The surface this nanobody covers on 50S ribosomal protein L6 is the exposed face of a helix, together with the strands and loops beside it. Small side chains leave parts of that face open, with charged and aromatic residues nearby.

The target sequence: MVIGVTEGFTKKLQLVGVGYRAAVKGNVINLSLGFSHPVDHQLPAGITAECPTQTEIVLKGADKQVIGQVAADLRAYRRPEPYKGKGVRYADEVVRTKEAKKK

The starting nanobody: QVQLVETGGGLVQPGGSLRLSCAASGFTLGYGMIGWARQVPGKGLEWVSRIFYDGTTLYQDSVKGRFTISRDNAKSTVYLQMNSLKPEDTAVYYCAKLYYEDGREYYLWGQGTQVTVSS

Computed backbone of the complex, before any changes:
């Protein structure tokens, strides 16, 4: 029986754009991304989130693949615009070369 | 083993309607954006419509008001209702689901279904 309460993995996202905001309440991330209504994204079991600022999201959990999928879904709501603008982007993404996976 | 299977394509006259279905086989729909892209003759692949976990939908401007995407989680199926079809909608339509692995985004693609709008 294994309990995944050790340090685990994190992944960070940034929201770029006027009025774009994020907040966490329990296991739901509320996003304001310029749609006609806010987005309430429900986190899967084992993943937690926090917002150090209204434009930053930090995902935490024991399963790196699940964290990545959640991050990709969040980014997919508003992919960064081609000319360096507005959207949801990975903020603290380490270059994922072979050396990065060894940790 | 895991795949997306599109059905519902065919030949239809301008102004007609078709309903495309995309059924997940070997897995259930869950997290991950899923949607429809089309390959228009002489052009590249373009997104047509996308639906997210919370029900948010996105549409290409040229299809807004004519196409409606929906999902039925119990049947692990996504639908694209296409009304008021035009010859410019002629394309192979693919269903695609977003995945993320090892710092990369990739898509699971269906094999596509042909939609032809012609008199």
């Amino acid at each position: 029986m294994v309990i995944g309460v050790t340090e685990g993995f994190t992944k960070k996202l940034q929201l770029v754009g006027v009025g774009y905001r994020a907040a966490v309440k329990g296991n739901v991330i509320n996003l304001s991304l310029g749609f006609s209504h806010p987005v309430d994204h429900q986190l899967p079991a084992g993943i937690t989130a926090e917002c150090p600022t209204q434009t930053e999201i930090v995902l935490k959990g024991a399963d790196k693949q699940v964290i990545g999928q959640v991050a990709a879904d969040l980014r997919a709501y508003r992919r960064p615009e081609p000319y360096k603008g507005k959207g949801v982007r990975y903020a603290d993404e380490v270059v994922r070369t072979k050396e990065a996976k060894k940790k | 083993q895991v795949q997306l299977v599109e059905t519902g394509g065919g030949l239809v006259q301008p102004g007609g309607s078709l309903r495309l279905s995309c059924a997940a086989s070997g897995f259930t729909l869950g997290y991950g954006m899923i949607g429809w892209a089309r390959q228009v003759p002489g052009k590249g692949l373009e997104w047509v419509s996308r639906i997210f976990y919370d029900g948010t939908t996105l549409y290409q401007d040229s299809v807004k008001g004519r196409f409606t995407i929906s999902r039925d989680n119990a049947k692990s199926t996504v639908y694209l209702q296409m009304n008021s079809l035009k010859p410019e909608d002629t394309a192979v339509y693919y269903c695609a689901k977003l995945y993320y692995e090892d710092g990369r985004e990739y898509y699971l693609w269906g094999q596509g279904t042909q939609v032809t709008v012609s008199s």

Numbering runs sequentially along each chain and follows no antibody scheme. Every structure and every effect on binding here is computed, with nothing measured at the bench. Each step makes substitutions in the template, meaning the best design so far, and they carry forward only if the prediction improves.

## Step 1: Tyrosines in CDR2 and CDR3

Would I regret ordering p.Phe52Tyr with p.Leu98Tyr? Probably, as predicted binding gets far worse. In the template, Phe52 rests against the target's Ala76 and Tyr77, and Leu98 against its Ala72. The variant cannot be placed reliably. Added bulk or polarity may suit these nonpolar contacts poorly, but neither substitution can be blamed alone.

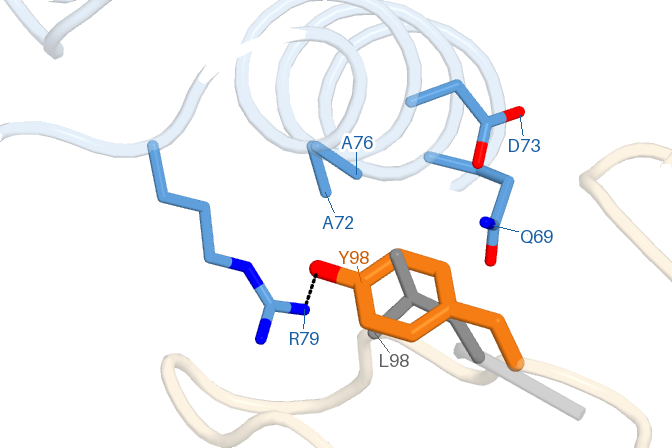
The p.Leu98Tyr site, with the old side chain gray, the new one orange, and target residues including Gln69, Ala72 and Asp73 blue. Throughout, dashed lines are the polar contacts of just the one model drawn; some don't hold up in repeat predictions, and the text doesn't count them.

## Step 2: Positions 99 and 101

If the template acquires p.Tyr99Ala and p.Glu101Leu, which way does binding move? Probably nowhere, as the prediction stays flat. Before and after, binder positions 99 and 101 only graze the target's Gln69 and Gln65, respectively. The ring and the charge apparently contribute little.

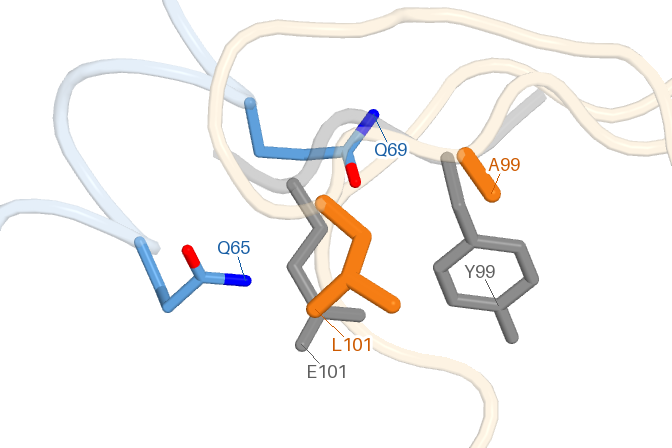
Substitutions p.Tyr99Ala and p.Glu101Leu beside target Gln65 and Gln69.

## Step 3: Tryptophan at 105

Is the p.Glu105Trp variant a tighter or looser binder than the template? It is predicted to be far looser. Glu105, in CDR3, forms a salt bridge with target Arg75 and a hydrogen bond with target Tyr90. Tryptophan is bulky and uncharged, and either property could hurt, though the variant yields no trustworthy arrangement to inspect.

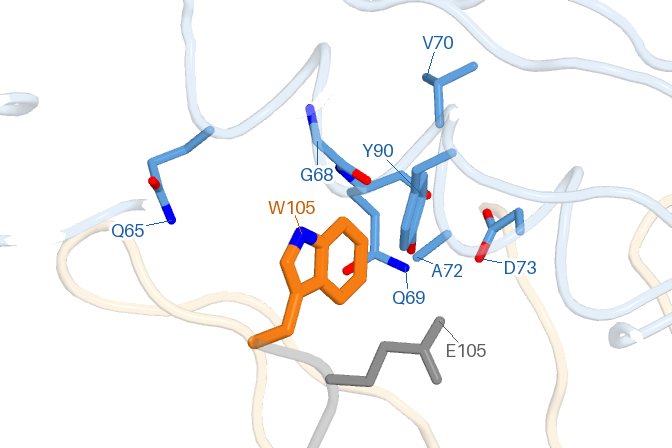
The p.Glu105Trp variant laid onto the earlier design's pose, with target residues including Gln69, Ala72 and Tyr90.

## Step 4: Valine at 105

Any binding penalty from p.Glu105Val? Yes, a penalty is predicted. Valine can reproduce neither glutamate's salt bridge to target Arg75 nor its hydrogen bond to target Tyr90, and the binder's placement is again uncertain. Since a small replacement also loses ground, bulk alone seems unlikely to explain the tryptophan result.

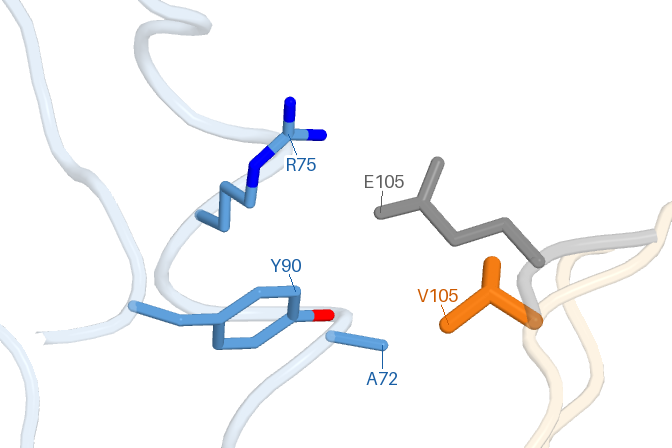
Substitution p.Glu105Val with target Ala72, Arg75 and Tyr90.

## Step 5: Asparagine at 100

Is the p.Tyr100Asn variant predicted to be the better binder? No, it comes out comparable. The binder's Tyr100 lies across target Gly68, Gln69 and Ala72. Asparagine covers less of this stretch but keeps the backbone hydrogen bond to Gln69 and adds a hydrogen bond to target Tyr90. Elsewhere, binder Asp54 meets target His41, and binder Asp102 pairs with target Lys64. These gains may offset the missing ring, and Tyr100 stays.

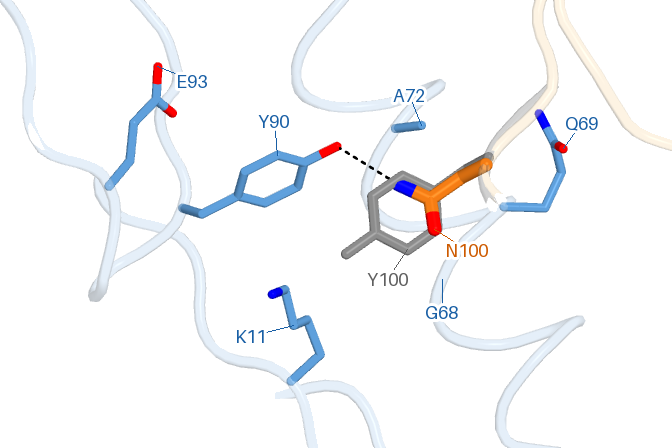
Substitution p.Tyr100Asn among target residues including Gly68, Gln69, Ala72 and Tyr90.

## Step 6: Histidine at 53

Is p.Tyr53His expected to increase affinity? Yes, an increase is expected. Tyr53, in CDR2, has no consistent partner, whereas histidine settles against target His41 and hydrogen-bonds to the backbone of target Gln42. Its smaller ring, with nitrogens able to donate or accept hydrogen bonds, plausibly fits this strand better. His53 joins the template.

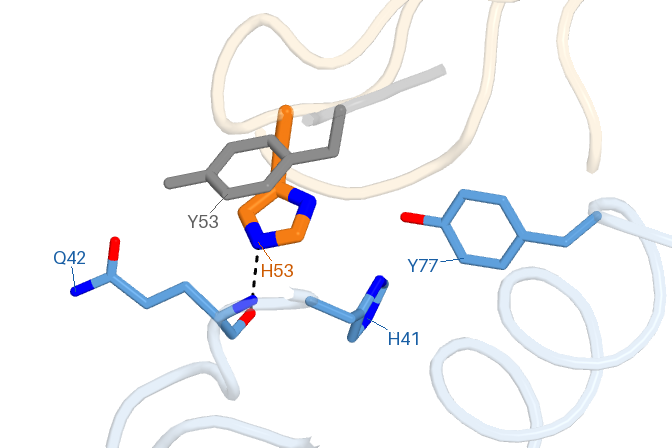
Substitution p.Tyr53His with target His41, Gln42 and Tyr77.

## Step 7: Serine at 101

Is p.Glu101Ser something I'd regret ordering? Not really, since predicted binding is essentially unchanged. Serine brushes target Gln65 just as glutamate does, which suggests that this CDR3 position needs neither length nor charge.

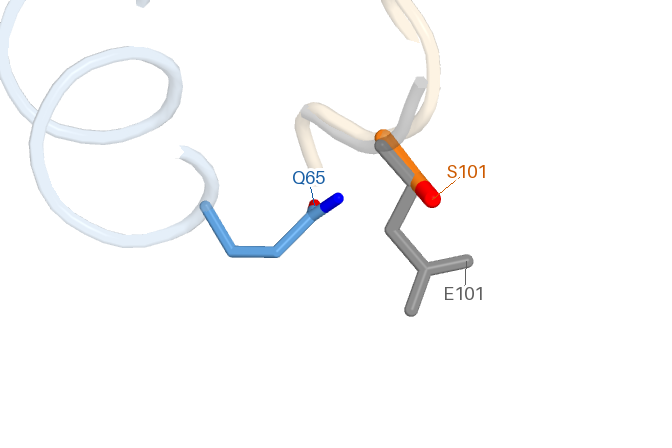
Substitution p.Glu101Ser beside target Gln65.

## Step 8: Neighbors in CDR1

Suppose the template takes on p.Tyr31Met and p.Gly32Asn: where does binding go? Downward, according to the prediction. Tyr31 hydrogen-bonds to the target's His41 and nestles among its Pro44, Gln69, Val70 and Asp73, while methionine makes only glancing contact. Asn32 still hydrogen-bonds to target Asp73, as the glycine backbone does, but binder Met33 and Phe52 lose their hold on that residue, and other CDR2 contacts shift. The pair may disturb how the loops sit, though their separate effects are unknown.

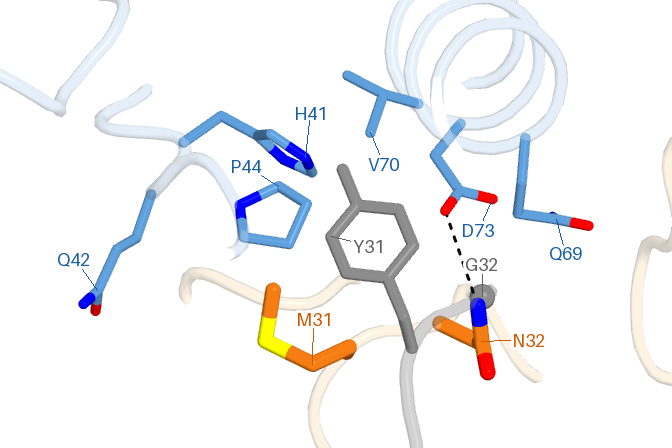
Substitutions p.Tyr31Met and p.Gly32Asn with target residues including His41, Pro44 and Asp73.

## Step 9: Glutamine at 105

Does p.Glu105Gln make a tighter or a looser binder? Looser, as modelled. Glutamine keeps the hydrogen bond to target Tyr90 but loses the salt bridge to target Arg75, along with close packing against the target's Ala72 and Tyr90. Because it is nearly glutamate's shape, this is the clearest hint that the negative charge matters.

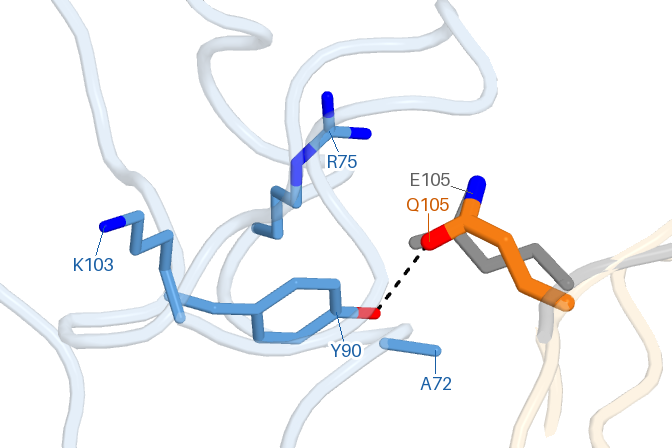
Substitution p.Glu105Gln with target Ala72, Arg75, Tyr90 and Lys103.

## Step 10: Leucine at 52

Does p.Phe52Leu carry a binding penalty? Yes, a large one is predicted. The template's Phe52 presses against target Asp73 and Tyr77, and with leucine no dependable binding geometry emerges. Leucine is also hydrophobic, so the site seems to need something more, perhaps a broad, flat ring.

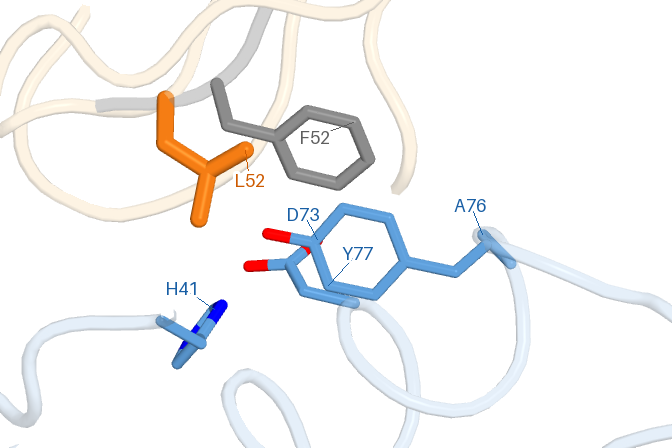
Substitution p.Phe52Leu with target His41, Asp73, Ala76 and Tyr77.

## Step 11: Glutamate at 99

Is the p.Tyr99Glu variant predicted to beat the template? No, the two are about level. Either side chain only skims target Gln69, consistent with a tolerant position at the rim. Binder Glu105 loses its packing against target Ala72 and Tyr90, at no evident cost.

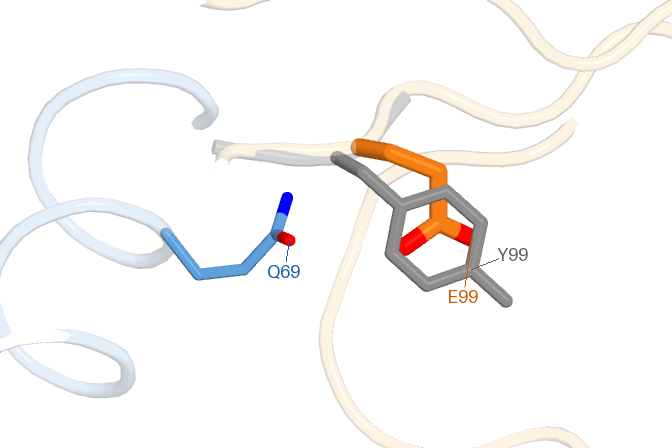
Substitution p.Tyr99Glu beside target Gln69.

## Step 12: Positions 31 and 54

Should we expect higher affinity from p.Tyr31Leu with p.Asp54Thr? Yes, a gain is predicted. Leu31 keeps tyrosine's contacts with target Pro44 and Gln69 and sheds the rest. Thr54 gives up aspartate's hydrogen bond to the target's Gln42 backbone but lies against both His41 and Gln42. Binder Glu105 also draws close against target Arg75. Less polar side chains may suit these spots, but the contacts don't clearly explain the gain or show which substitution supplies it. Both enter the template.

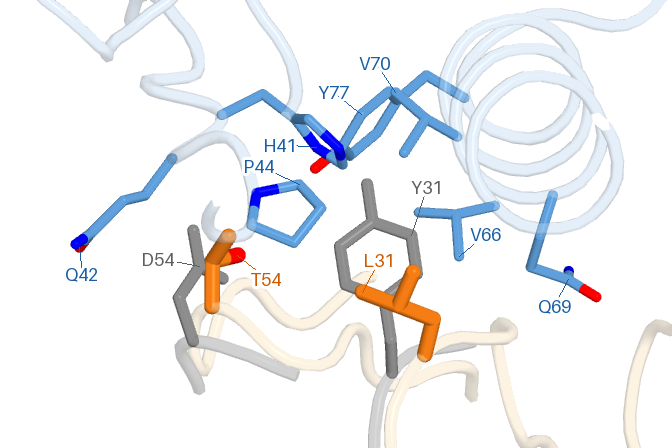
Substitutions p.Tyr31Leu and p.Asp54Thr with target residues including His41, Gln42, Pro44 and Gln69.

## Step 13: Tryptophan at 52

Would I be sorry to have ordered p.Phe52Trp? No, it improves predicted binding. Tryptophan keeps phenylalanine's contacts with target Asp73, Ala76 and Tyr77 and adds a hydrogen bond to the Asp73 backbone. A wider aromatic face bearing an NH donor is a plausible reason for the gain. Meanwhile, binder Glu105 loses packing against target Arg75 but keeps that salt bridge and forms another with target Arg79. Trp52 carries forward.

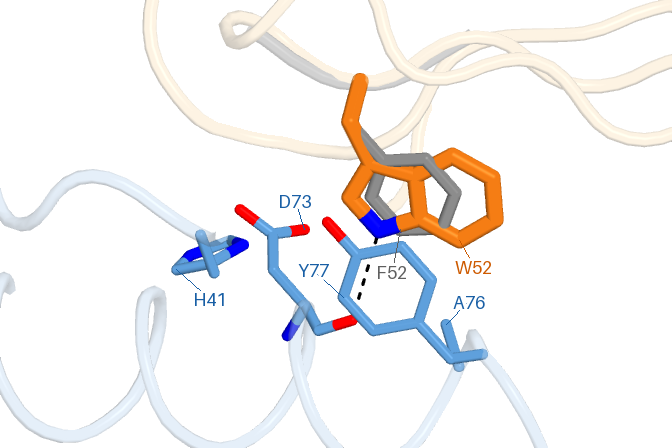
Substitution p.Phe52Trp with target His41, Asp73, Ala76 and Tyr77.

## Step 14: Histidine at 58

With p.Leu58His added to the template, which direction would binding move? Downward, the computation suggests. Both side chains sit against target Phe35 and Tyr77, so the contacts alone don't explain the drop. This aromatic patch may simply prefer a nonpolar partner from CDR2.

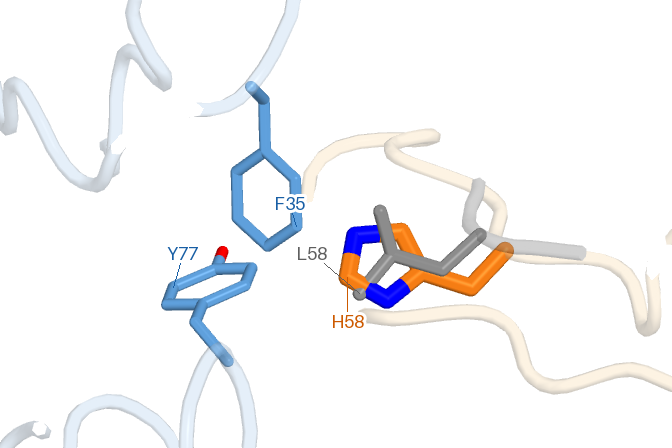
Substitution p.Leu58His beside target Phe35 and Tyr77.

## Step 15: Methionine at 98

Relative to the template, is p.Leu98Met tighter or looser? It is modelled as looser. Methionine still meets target Ala72 and also reaches target Asp73, but the backbone hydrogen bond to target Gln69 disappears, and binder Tyr100 no longer leans on target Lys11. The longer side chain may nudge CDR3 out of position.

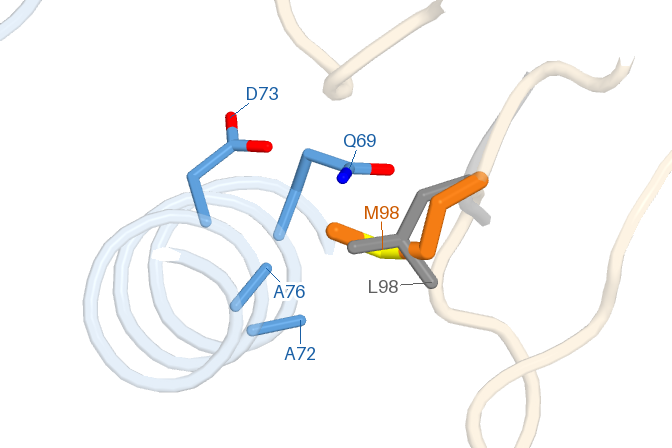
Substitution p.Leu98Met with target Gln69, Ala72, Asp73 and Ala76.

## Step 16: Glutamine at 101

Any cost to binding from p.Glu101Gln? None is predicted, and no bonus either. Contact with target Gln65 remains marginal. Binder Glu105 loses its salt bridge to target Arg79, which suggests that this particular pairing is dispensable.

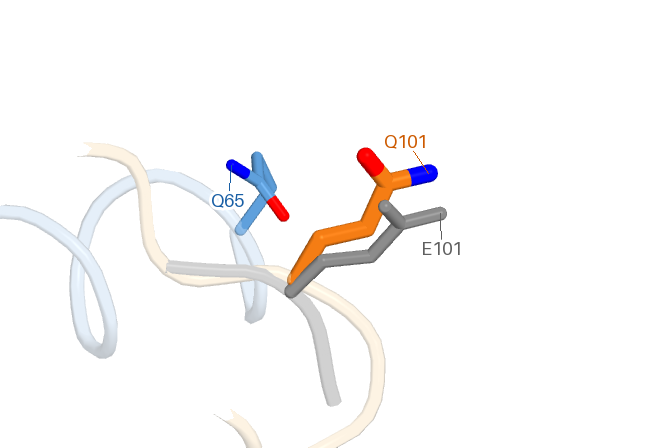
Substitution p.Glu101Gln beside target Gln65.

## Step 17: Lysine at 54

Is the p.Thr54Lys variant predicted to bind better? No, about equally well, so Thr54 stays. Lysine keeps threonine's contact with target Gln42 but leaves target His41. Binder His53 loses its contacts with both, while binder Thr56 gains a hydrogen bond to the backbone of target Asp40. CDR2 may have alternative ways to hold this strand.

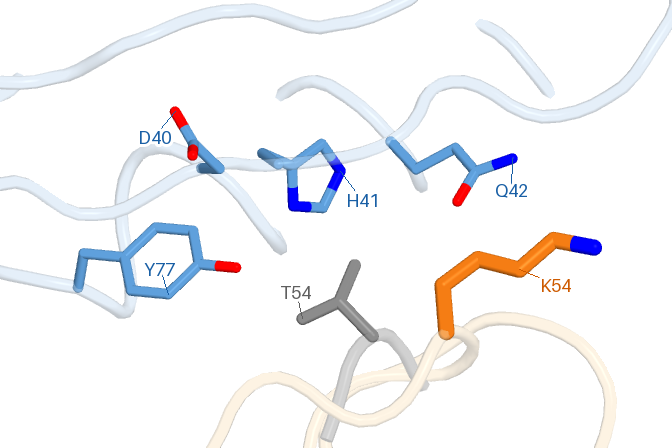
Substitution p.Thr54Lys with target Asp40, His41, Gln42 and Tyr77.

## The resulting design

The best design is the template from step 13, carrying p.Tyr31Leu, p.Phe52Trp, p.Tyr53His and p.Asp54Thr. It is predicted to bind far better than the start, with a confidently modelled interface.

Its sequence: QVQLVETGGGLVQPGGSLRLSCAASGFTLGLGMIGWARQVPGKGLEWVSRIWHTGTTLYQDSVKGRFTISRDNAKSTVYLQMNSLKPEDTAVYYCAKLYYEDGREYYLWGQGTQVTVSS

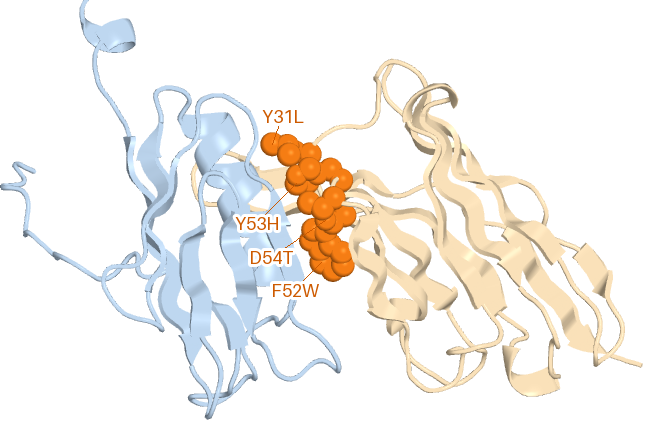
The whole final complex, with the target pale blue, the binder pale orange, and side chains that differ from the start as orange spheres.

## What this target wants

The predictions favor a large aromatic at binder position 52, lying over the target's Asp73, Ala76 and Tyr77, with tryptophan the best of those tried. They also favor glutamate at 105, facing target Arg75 and Tyr90. Leucine is preferred both at 98, over target Ala72, and at 58, against target Phe35 and Tyr77.

Around that center, the predictions favor binder His53 beside the target's His41 and Gln42, and binder Leu31 with Thr54, supported only as a pair. Keeping binder Gly32 looks prudent, since its backbone and that of Met33 engage target Asp73, although it is never changed alone. Binder positions 99 and 101 tolerate every replacement tried, while 100 accepts asparagine and 54 accepts lysine.

The changes to avoid, on these predictions, are removing the binder's charge at 105, trading its ring at 52 for leucine, putting histidine at 58 or methionine at 98, and introducing either Tyr52 with Tyr98 or Met31 with Asn32.